# Reshaping a nanobody against an Imm30 domain protein

The target is an Immunity protein 30 domain-containing protein from Gammaproteobacteria: MSLISELKKYSKLKSEADMKCFSDIVRKMAASKNNRYISVILLYLDDESEHIDLMNVLIGMAESFNSVDYVQCVLDNIEALNKFAPDWLEHITYRITNSEDYSNTYKALLKTHPNSDAIRRFLINFSKANPEKNTVIKSIVEDDNLRSLCRRPHL

The starting binder is a nanobody (VHH): QVQLQESGGGLVQPGGSLRLSCAASGRTDNVLSSSWFRQAPGKEREFVAVAKNFHGRTFYADSVQGRFTVSRDDAKNTVYLQMNSLKPEDTAVYYCAIVIRISPGGFEQYWGQGTQVTVSA

The two are predicted to dock like this:
Amino acid sequence: MSLISELKKYSKLKSEADMKCFSDIVRKMAASKNNRYISVILLYLDDESEHIDLMNVLIGMAESFNSVDYVQCVLDNIEALNKFAPDWLEHITYRITNSEDYSNTYKALLKTHPNSDAIRRFLINFSKANPEKNTVIKSIVEDDNLRSLCRRPHL
Amino acid sequence: QVQLQESGGGLVQPGGSLRLSCAASGRTDNVLSSSWFRQAPGKEREFVAVAKNFHGRTFYADSVQGRFTVSRDDAKNTVYLQMNSLKPEDTAVYYCAIVIRISPGGFEQYWGQGTQVTVSA
């Protein structure tokens, strides 16, 4: 049985044993260093879950991956996360804005992301809800390369 | 409407402590966050601390981390800022702010009038 199928088996979280098995599998996914697990982990975030400690395990394990791969997967899944876990998405975005490395990575990956318009709309709404982050978000969404008179510099 | 009333400011020596309070009145359902900002003379208003409704999370500006603690008393609709190990550079007018969700995707932000904190020998 694959780790993905095994994780799904315990995902209903109906008992303390299920929660332990679920958590152990998530930790195995992170320990594997296989980037395909980042999105799997993120998409188990659930605003309706009462298992706050387990939601924090999901975030911690996703953040244990390389910062570029982690941030890429957050951007790739922005619409699904905003639909099914908007409050957890807000929380991980807040954590990203608290890190210069993550913020710079987010800005760089946003510039060429195929869903950049949806991500920018999400960030505008995030700024309204989190005015203390207005300066950081303004920096992330600003495209300095479009203001060049000659050509866009390479990242 | 929502009104915010700050209190607890004053003059304190370096290394001293103050506790600021911000009492909210009016329509205070759906408060998403309660926060503190400050503005020193000739400077832009800057973030200090926030208490989020979502799972009781708190965040701090780097300049105050470890010295300041934000907390809430939901029964009193009041947010506090405990300020310890105060430095002259903490001298500012401190403002309380709250963010309220008014509709899906709609938010309003409310500000207090401010309370002066002065840290001076």

The site is mostly helical. It includes a target stretch with D87, W88, E90, H91 and Y94, another running from N125 to E132, and the nearby I52. At the start, the nanobody's CDR2 lies mainly along the first stretch and CDR3 along the second, while framework residues F37 and F47 rest against the target's E132.

Residues are numbered sequentially along each chain, not by an antibody scheme. Every structure and binding outcome here is a computer prediction, not a measurement. Each step changes the working design, the best nanobody so far, and is compared with it.

## Step 1: S33M/K52V/G105Q

With S33M/K52V/G105Q, predicted affinity decreases sharply, and the nanobody cannot be placed with confidence. S33 and G105 only graze the target, but K52 in CDR2 lies against target Y94, hydrogen-bonds to N130 and forms a salt bridge with E132. Valine can make neither polar interaction, a plausible cause, though the three changes cannot be separated.

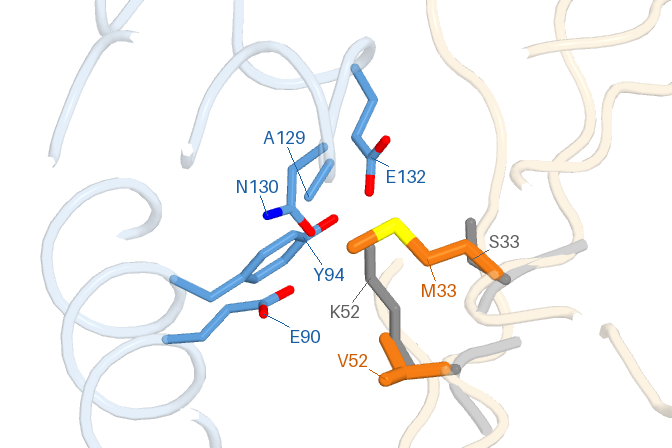
K52V and S33M are laid onto the earlier pose near target E90, Y94, A129, N130 and E132, with old side chains gray, new ones orange and target residues blue. Each close-up shows one of several predicted models, with close polar atoms joined by dashes; the text counts only contacts that most of the models share.

## Step 2: K52Y

K52Y makes a much poorer predicted binder, again without a reliable pose. Tyrosine can donate a hydrogen bond, but it trades a flexible, charged side chain for a rigid ring. In these surroundings, that may not make up for the salt bridge to target E132. The starting design stays.

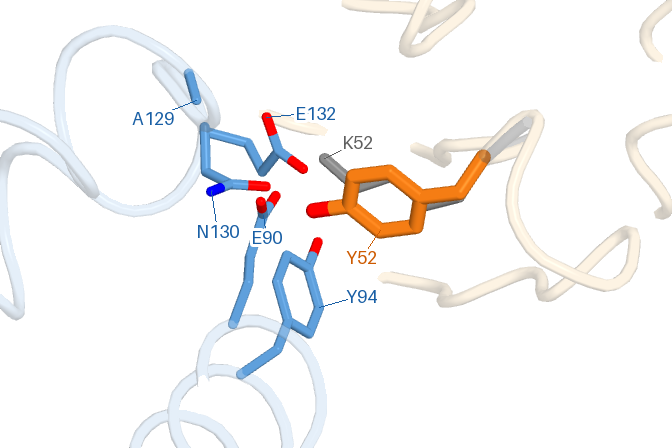
K52Y is laid onto the earlier pose beside target E90, Y94, A129, N130 and E132.

## Step 3: F107Y

F107Y is expected to help, and it enters the working design. This CDR3 ring sits against target K128 and A129 both before and after the change. The added hydroxyl may suit a fairly polar surface, but no new contact explains the gain.

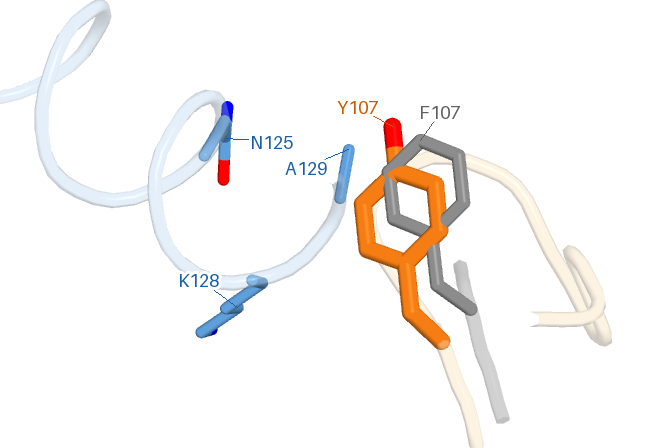
F107Y is shown with target N125, K128 and A129.

## Step 4: L32H

Predicted affinity increases greatly with L32H. Leucine at this CDR1 position has no lasting contact with the target, whereas histidine hydrogen-bonds to target E90 and leans on A129. A polar ring that links both stretches of the site is the likely reason. H32 joins Y107 in the working design.

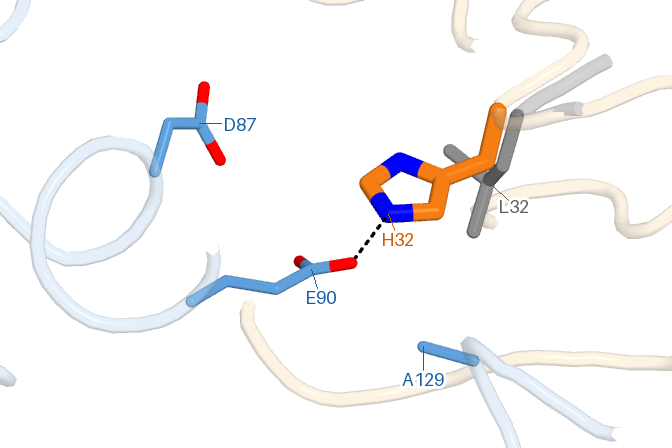
L32H is shown with target D87, E90 and A129.

## Step 5: H55N

H55N gives a poorer predicted binder. The CDR2 histidine nestles against target I52 and W88, while asparagine only brushes H91. The nanobody's R57 also loses its packing on H91, although its Y107 gains a hydrogen bond to E90. The hydrophobic patch seems to suit a ring better than a small amide, and H55 stays.

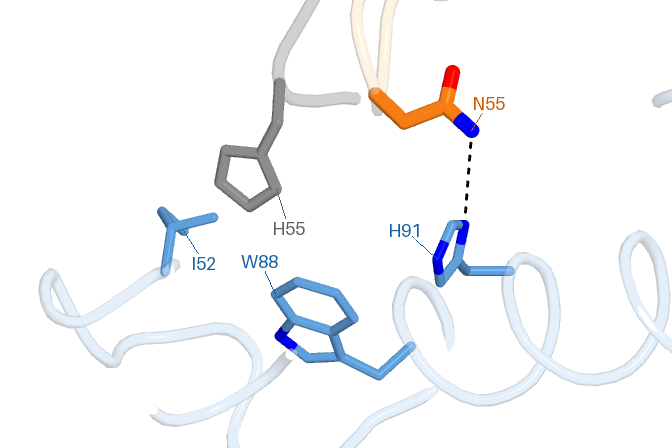
H55N is shown with target I52, W88 and H91.

## Step 6: K52H/F54Y/Q109E

Together, K52H/F54Y/Q109E are expected to hurt. The pose shifts, and H52 hydrogen-bonds to target E132 but lacks the lysine's contacts with Y94 and N130. In CDR2, Y54 leaves the D87/W88/H91 surface that phenylalanine covered. In CDR3, E109 touches target K128 but gives up glutamine's bond to that residue's backbone. The nanobody's H32 also loses its bond to E90. No single change can be blamed, and none is kept.

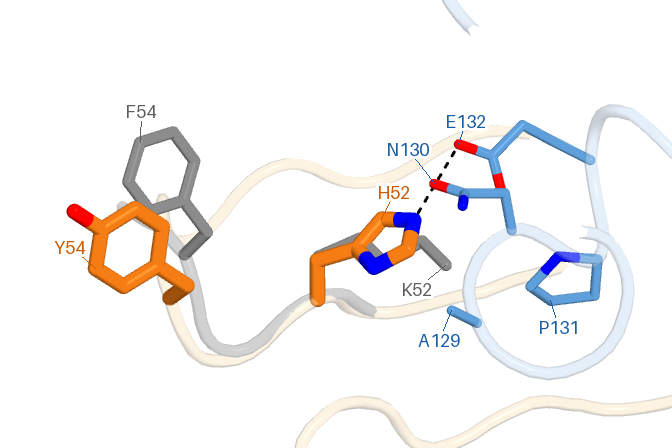
K52H and F54Y appear with the old binder laid onto the new pose, near target A129, N130, P131 and E132.

## Step 7: K52Y

K52Y, now alongside H32 and Y107, decreases predicted affinity steeply. Tyrosine hydrogen-bonds to target E132 and the A129 backbone, but the nanobody moves, and its F54 comes away from D87, W88 and H91. Accommodating the ring here appears to cost more than its new bonds return, so the change is dropped.

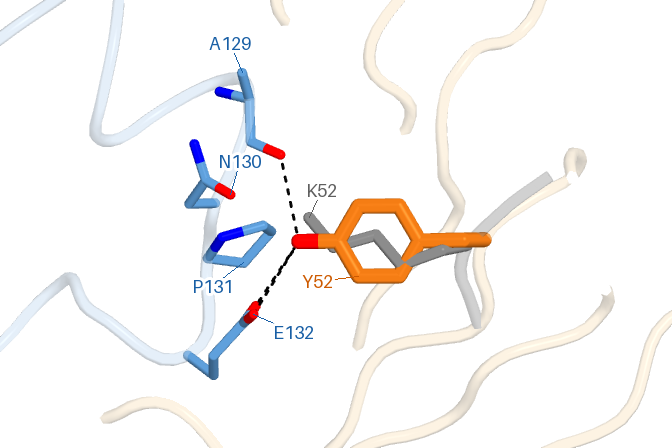
K52Y appears with the old binder laid onto the new pose, near target A129, N130, P131 and E132.

## Step 8: V50I/F54Y/R57K

The CDR2 variant V50I/F54Y/R57K is a far poorer predicted binder. In a shifted pose, I50 meets target P131 where valine met E132. Y54 has no stable partner, and K57 keeps neither arginine's hydrogen bond to target N56 nor its packing on H91. Lysine preserves the charge but lacks the flat guanidinium group, which may be part of the problem. The working design stands.

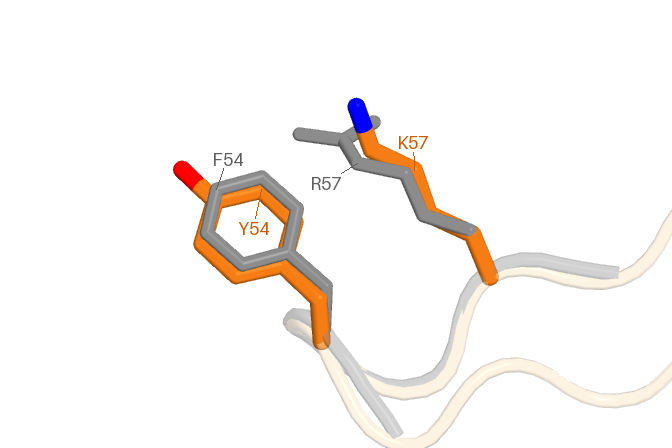
F54Y and R57K appear with the old binder laid onto the new pose, with no target residue close enough to draw.

## Step 9: F54S

F54S decreases predicted affinity. Phenylalanine covers target D87, W88 and H91, and serine holds on to none of them. The nanobody's Y107 picks up a contact with N125, but this apparently does not compensate for the uncovered surface. F54 stays.

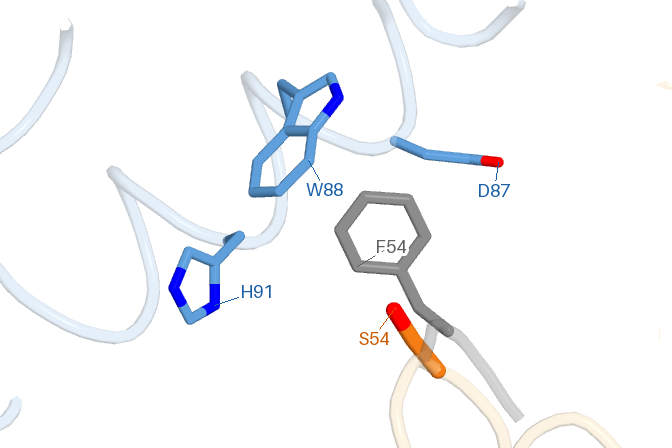
F54S is shown with target D87, W88 and H91.

## Step 10: R101W

R101W leaves predicted affinity about the same. The CDR3 arginine forms a salt bridge with target D87, while tryptophan finds no regular contact, and the nanobody's Q109 loses its bond to the K128 backbone. The salt bridge may be worth little, as is common for ion pairs exposed to water. With no gain, R101 remains.

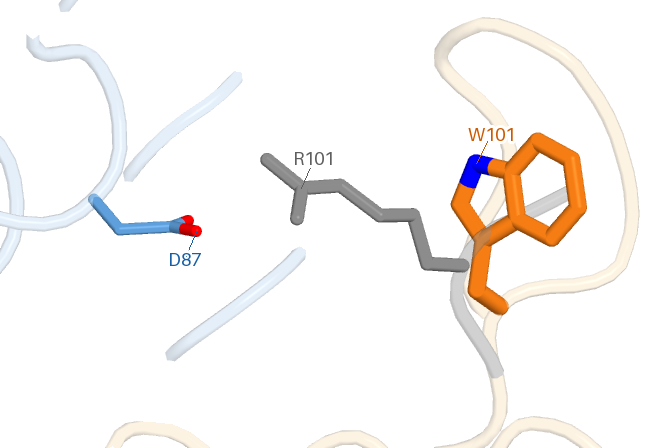
R101W is shown with target D87.

## Step 11: V50I/R101N/Y107K

V50I/R101N/Y107K is expected to hurt binding. I50 only skims target Y94 and E132, N101 drops the salt bridge to D87, and K107 lies against K128 and A129 as tyrosine did. Meanwhile, the nanobody's K52 switches its salt bridge from E132 to E90. Placing a lysine beside target K128 could be unfavorable, but its share of the loss is unknown. All three are discarded.

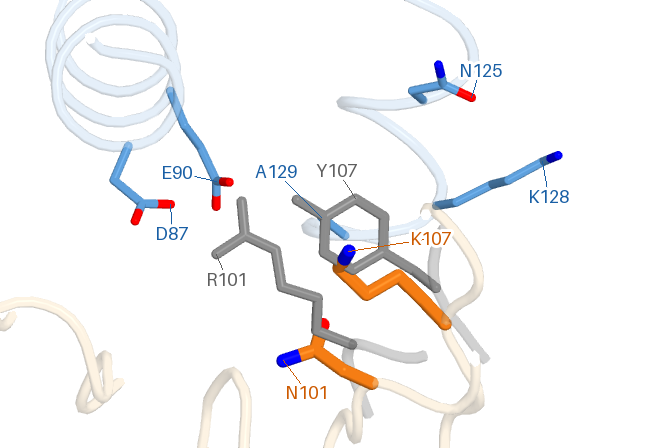
Y107K and R101N are shown with target D87, E90, N125, K128 and A129.

## Step 12: K52Y/V99L/R101N

Predicted affinity decreases heavily with K52Y/V99L/R101N, and no trustworthy pose emerges. Besides replacing K52 and R101, this variant enlarges V99, a CDR3 residue seated on target A129 and P131. K52Y alone was damaging in this working design, so the result says little about the other two changes. None is carried forward.

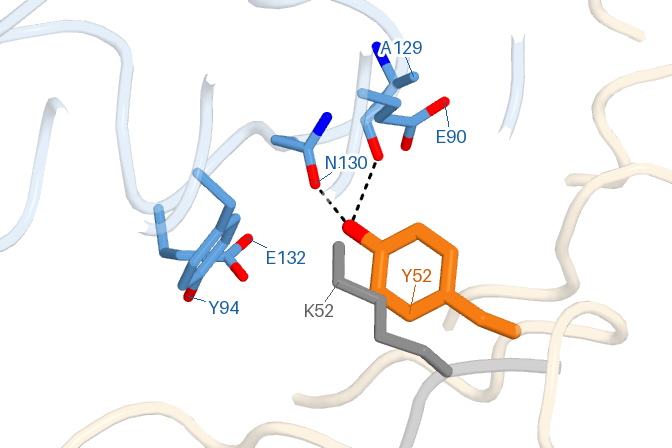
K52Y is shown with target E90, Y94, A129, N130 and E132.

## Step 13: K52Y/F54K/G105K

K52Y/F54K/G105K makes a better predicted binder, and all three changes enter the working design. Y52 now rests on target E90 and Y94 and retains the hydrogen bond to N130. K54 only just reaches D87, and K105 lays its side chain against N125, where glycine made a backbone hydrogen bond. The nanobody's H55 spreads onto target D47 and D87, and its V50 gains Y94, while R101 loses its salt bridge.

Tyrosine at 52 evidently depends on its surroundings. Replacing the F54 ring may let CDR2 settle around it, and the added lysines may suit an acidic site, but no variant isolates either effect.

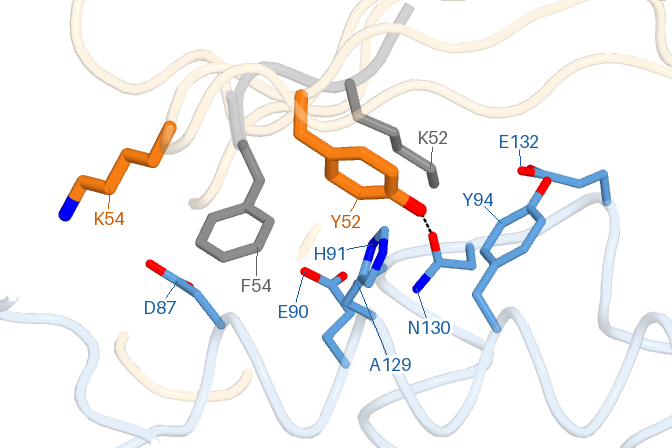
K52Y and F54K are shown with target D87, E90, H91, Y94, A129, N130 and E132.

## Step 14: Y107K

Y107K is expected to hurt badly, leaving no convincing pose. It removes the ring from target K128 and A129 and puts a positive charge next to K128. This fits the loss in step 11, although that was milder and came in a different background. Y107 stays.

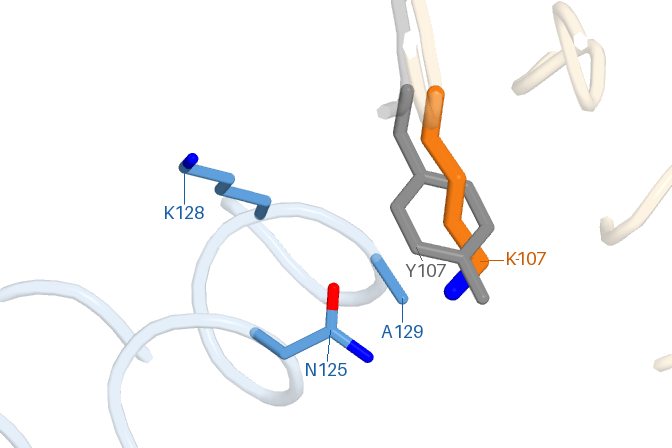
Y107K is laid onto the earlier pose beside target N125, K128 and A129.

## Step 15: H32R

H32R yields a much poorer predicted binder. Locally it looks attractive: arginine turns the hydrogen bond to target E90 into a salt bridge and also bonds to the A129 backbone. But the pose shifts, pulling the nanobody's Y52 off E90, V50 off Y94 and F37 off E132. Arginine is probably too long to reach E90 without displacing the rest, and H32 is retained.

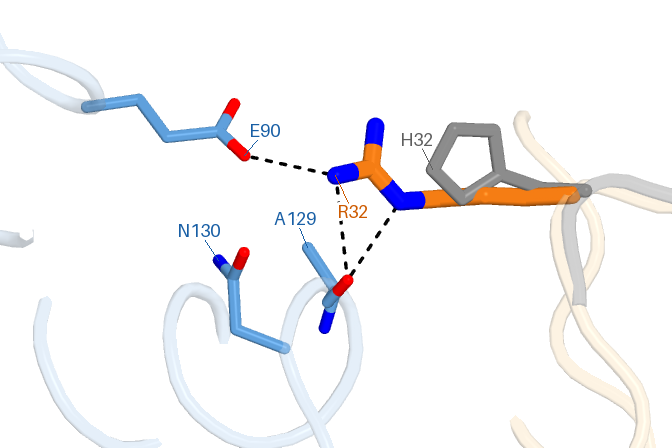
H32R appears with the old binder laid onto the new pose, near target E90, A129 and N130.

## Step 16: H55V

With H55V, predicted affinity decreases by a wide margin. Valine still touches target I52 and W88 but misses D47 and D87, and a new salt bridge from the nanobody's K54 to D87 does not make up the difference. Since asparagine also fell short, this position seems to need both the ring's breadth and its polarity. H55 stays.

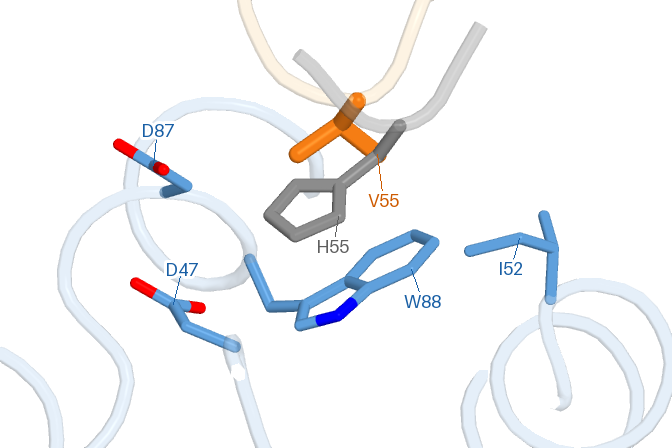
H55V is shown with target D47, I52, D87 and W88.

## The final design

The best design overall comes from step 13 and carries L32H/K52Y/F54K/G105K/F107Y. It is a far better predicted binder than the start, with a confidently modelled interface.

Its sequence is: QVQLQESGGGLVQPGGSLRLSCAASGRTDNVHSSSWFRQAPGKEREFVAVAYNKHGRTFYADSVQGRFTVSRDDAKNTVYLQMNSLKPEDTAVYYCAIVIRISPKGYEQYWGQGTQVTVSA

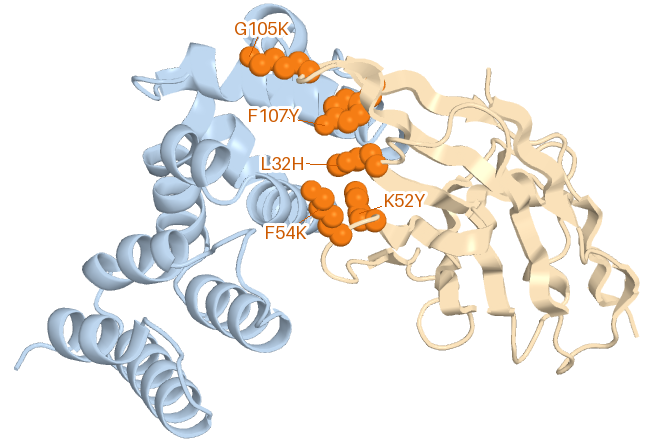
The final complex shows the target in pale blue and the binder in pale orange, with side chains that differ from the start as orange spheres.

## What this target wants

The predictions favor compact, polar rings at three nanobody positions. Histidine at 32 hydrogen-bonds to target E90, histidine at 55 spans the hydrophobic I52 and W88 and the acidic D47 and D87, and tyrosine at 107 covers K128 and A129.

Position 52 is best served by a side chain that reaches both target Y94 and N130. Lysine does this, while tyrosine is favored only in the company of F54K/G105K. Around this core, the nanobody's R57 engages target D87, W88, E90 and H91, F59 lies along H91, Y94 and R95, and framework F37 and F47 rest on E132. These contacts look worth preserving, though none was tested alone. R101 appears more tolerant of change.

The predictions argue against arginine at 32, asparagine or valine at 55, lysine at 107, and K52Y or F54S on their own. They also warn against judging a change by its own new bonds, which can coincide with a large predicted loss when the nanobody shifts away from its other contacts.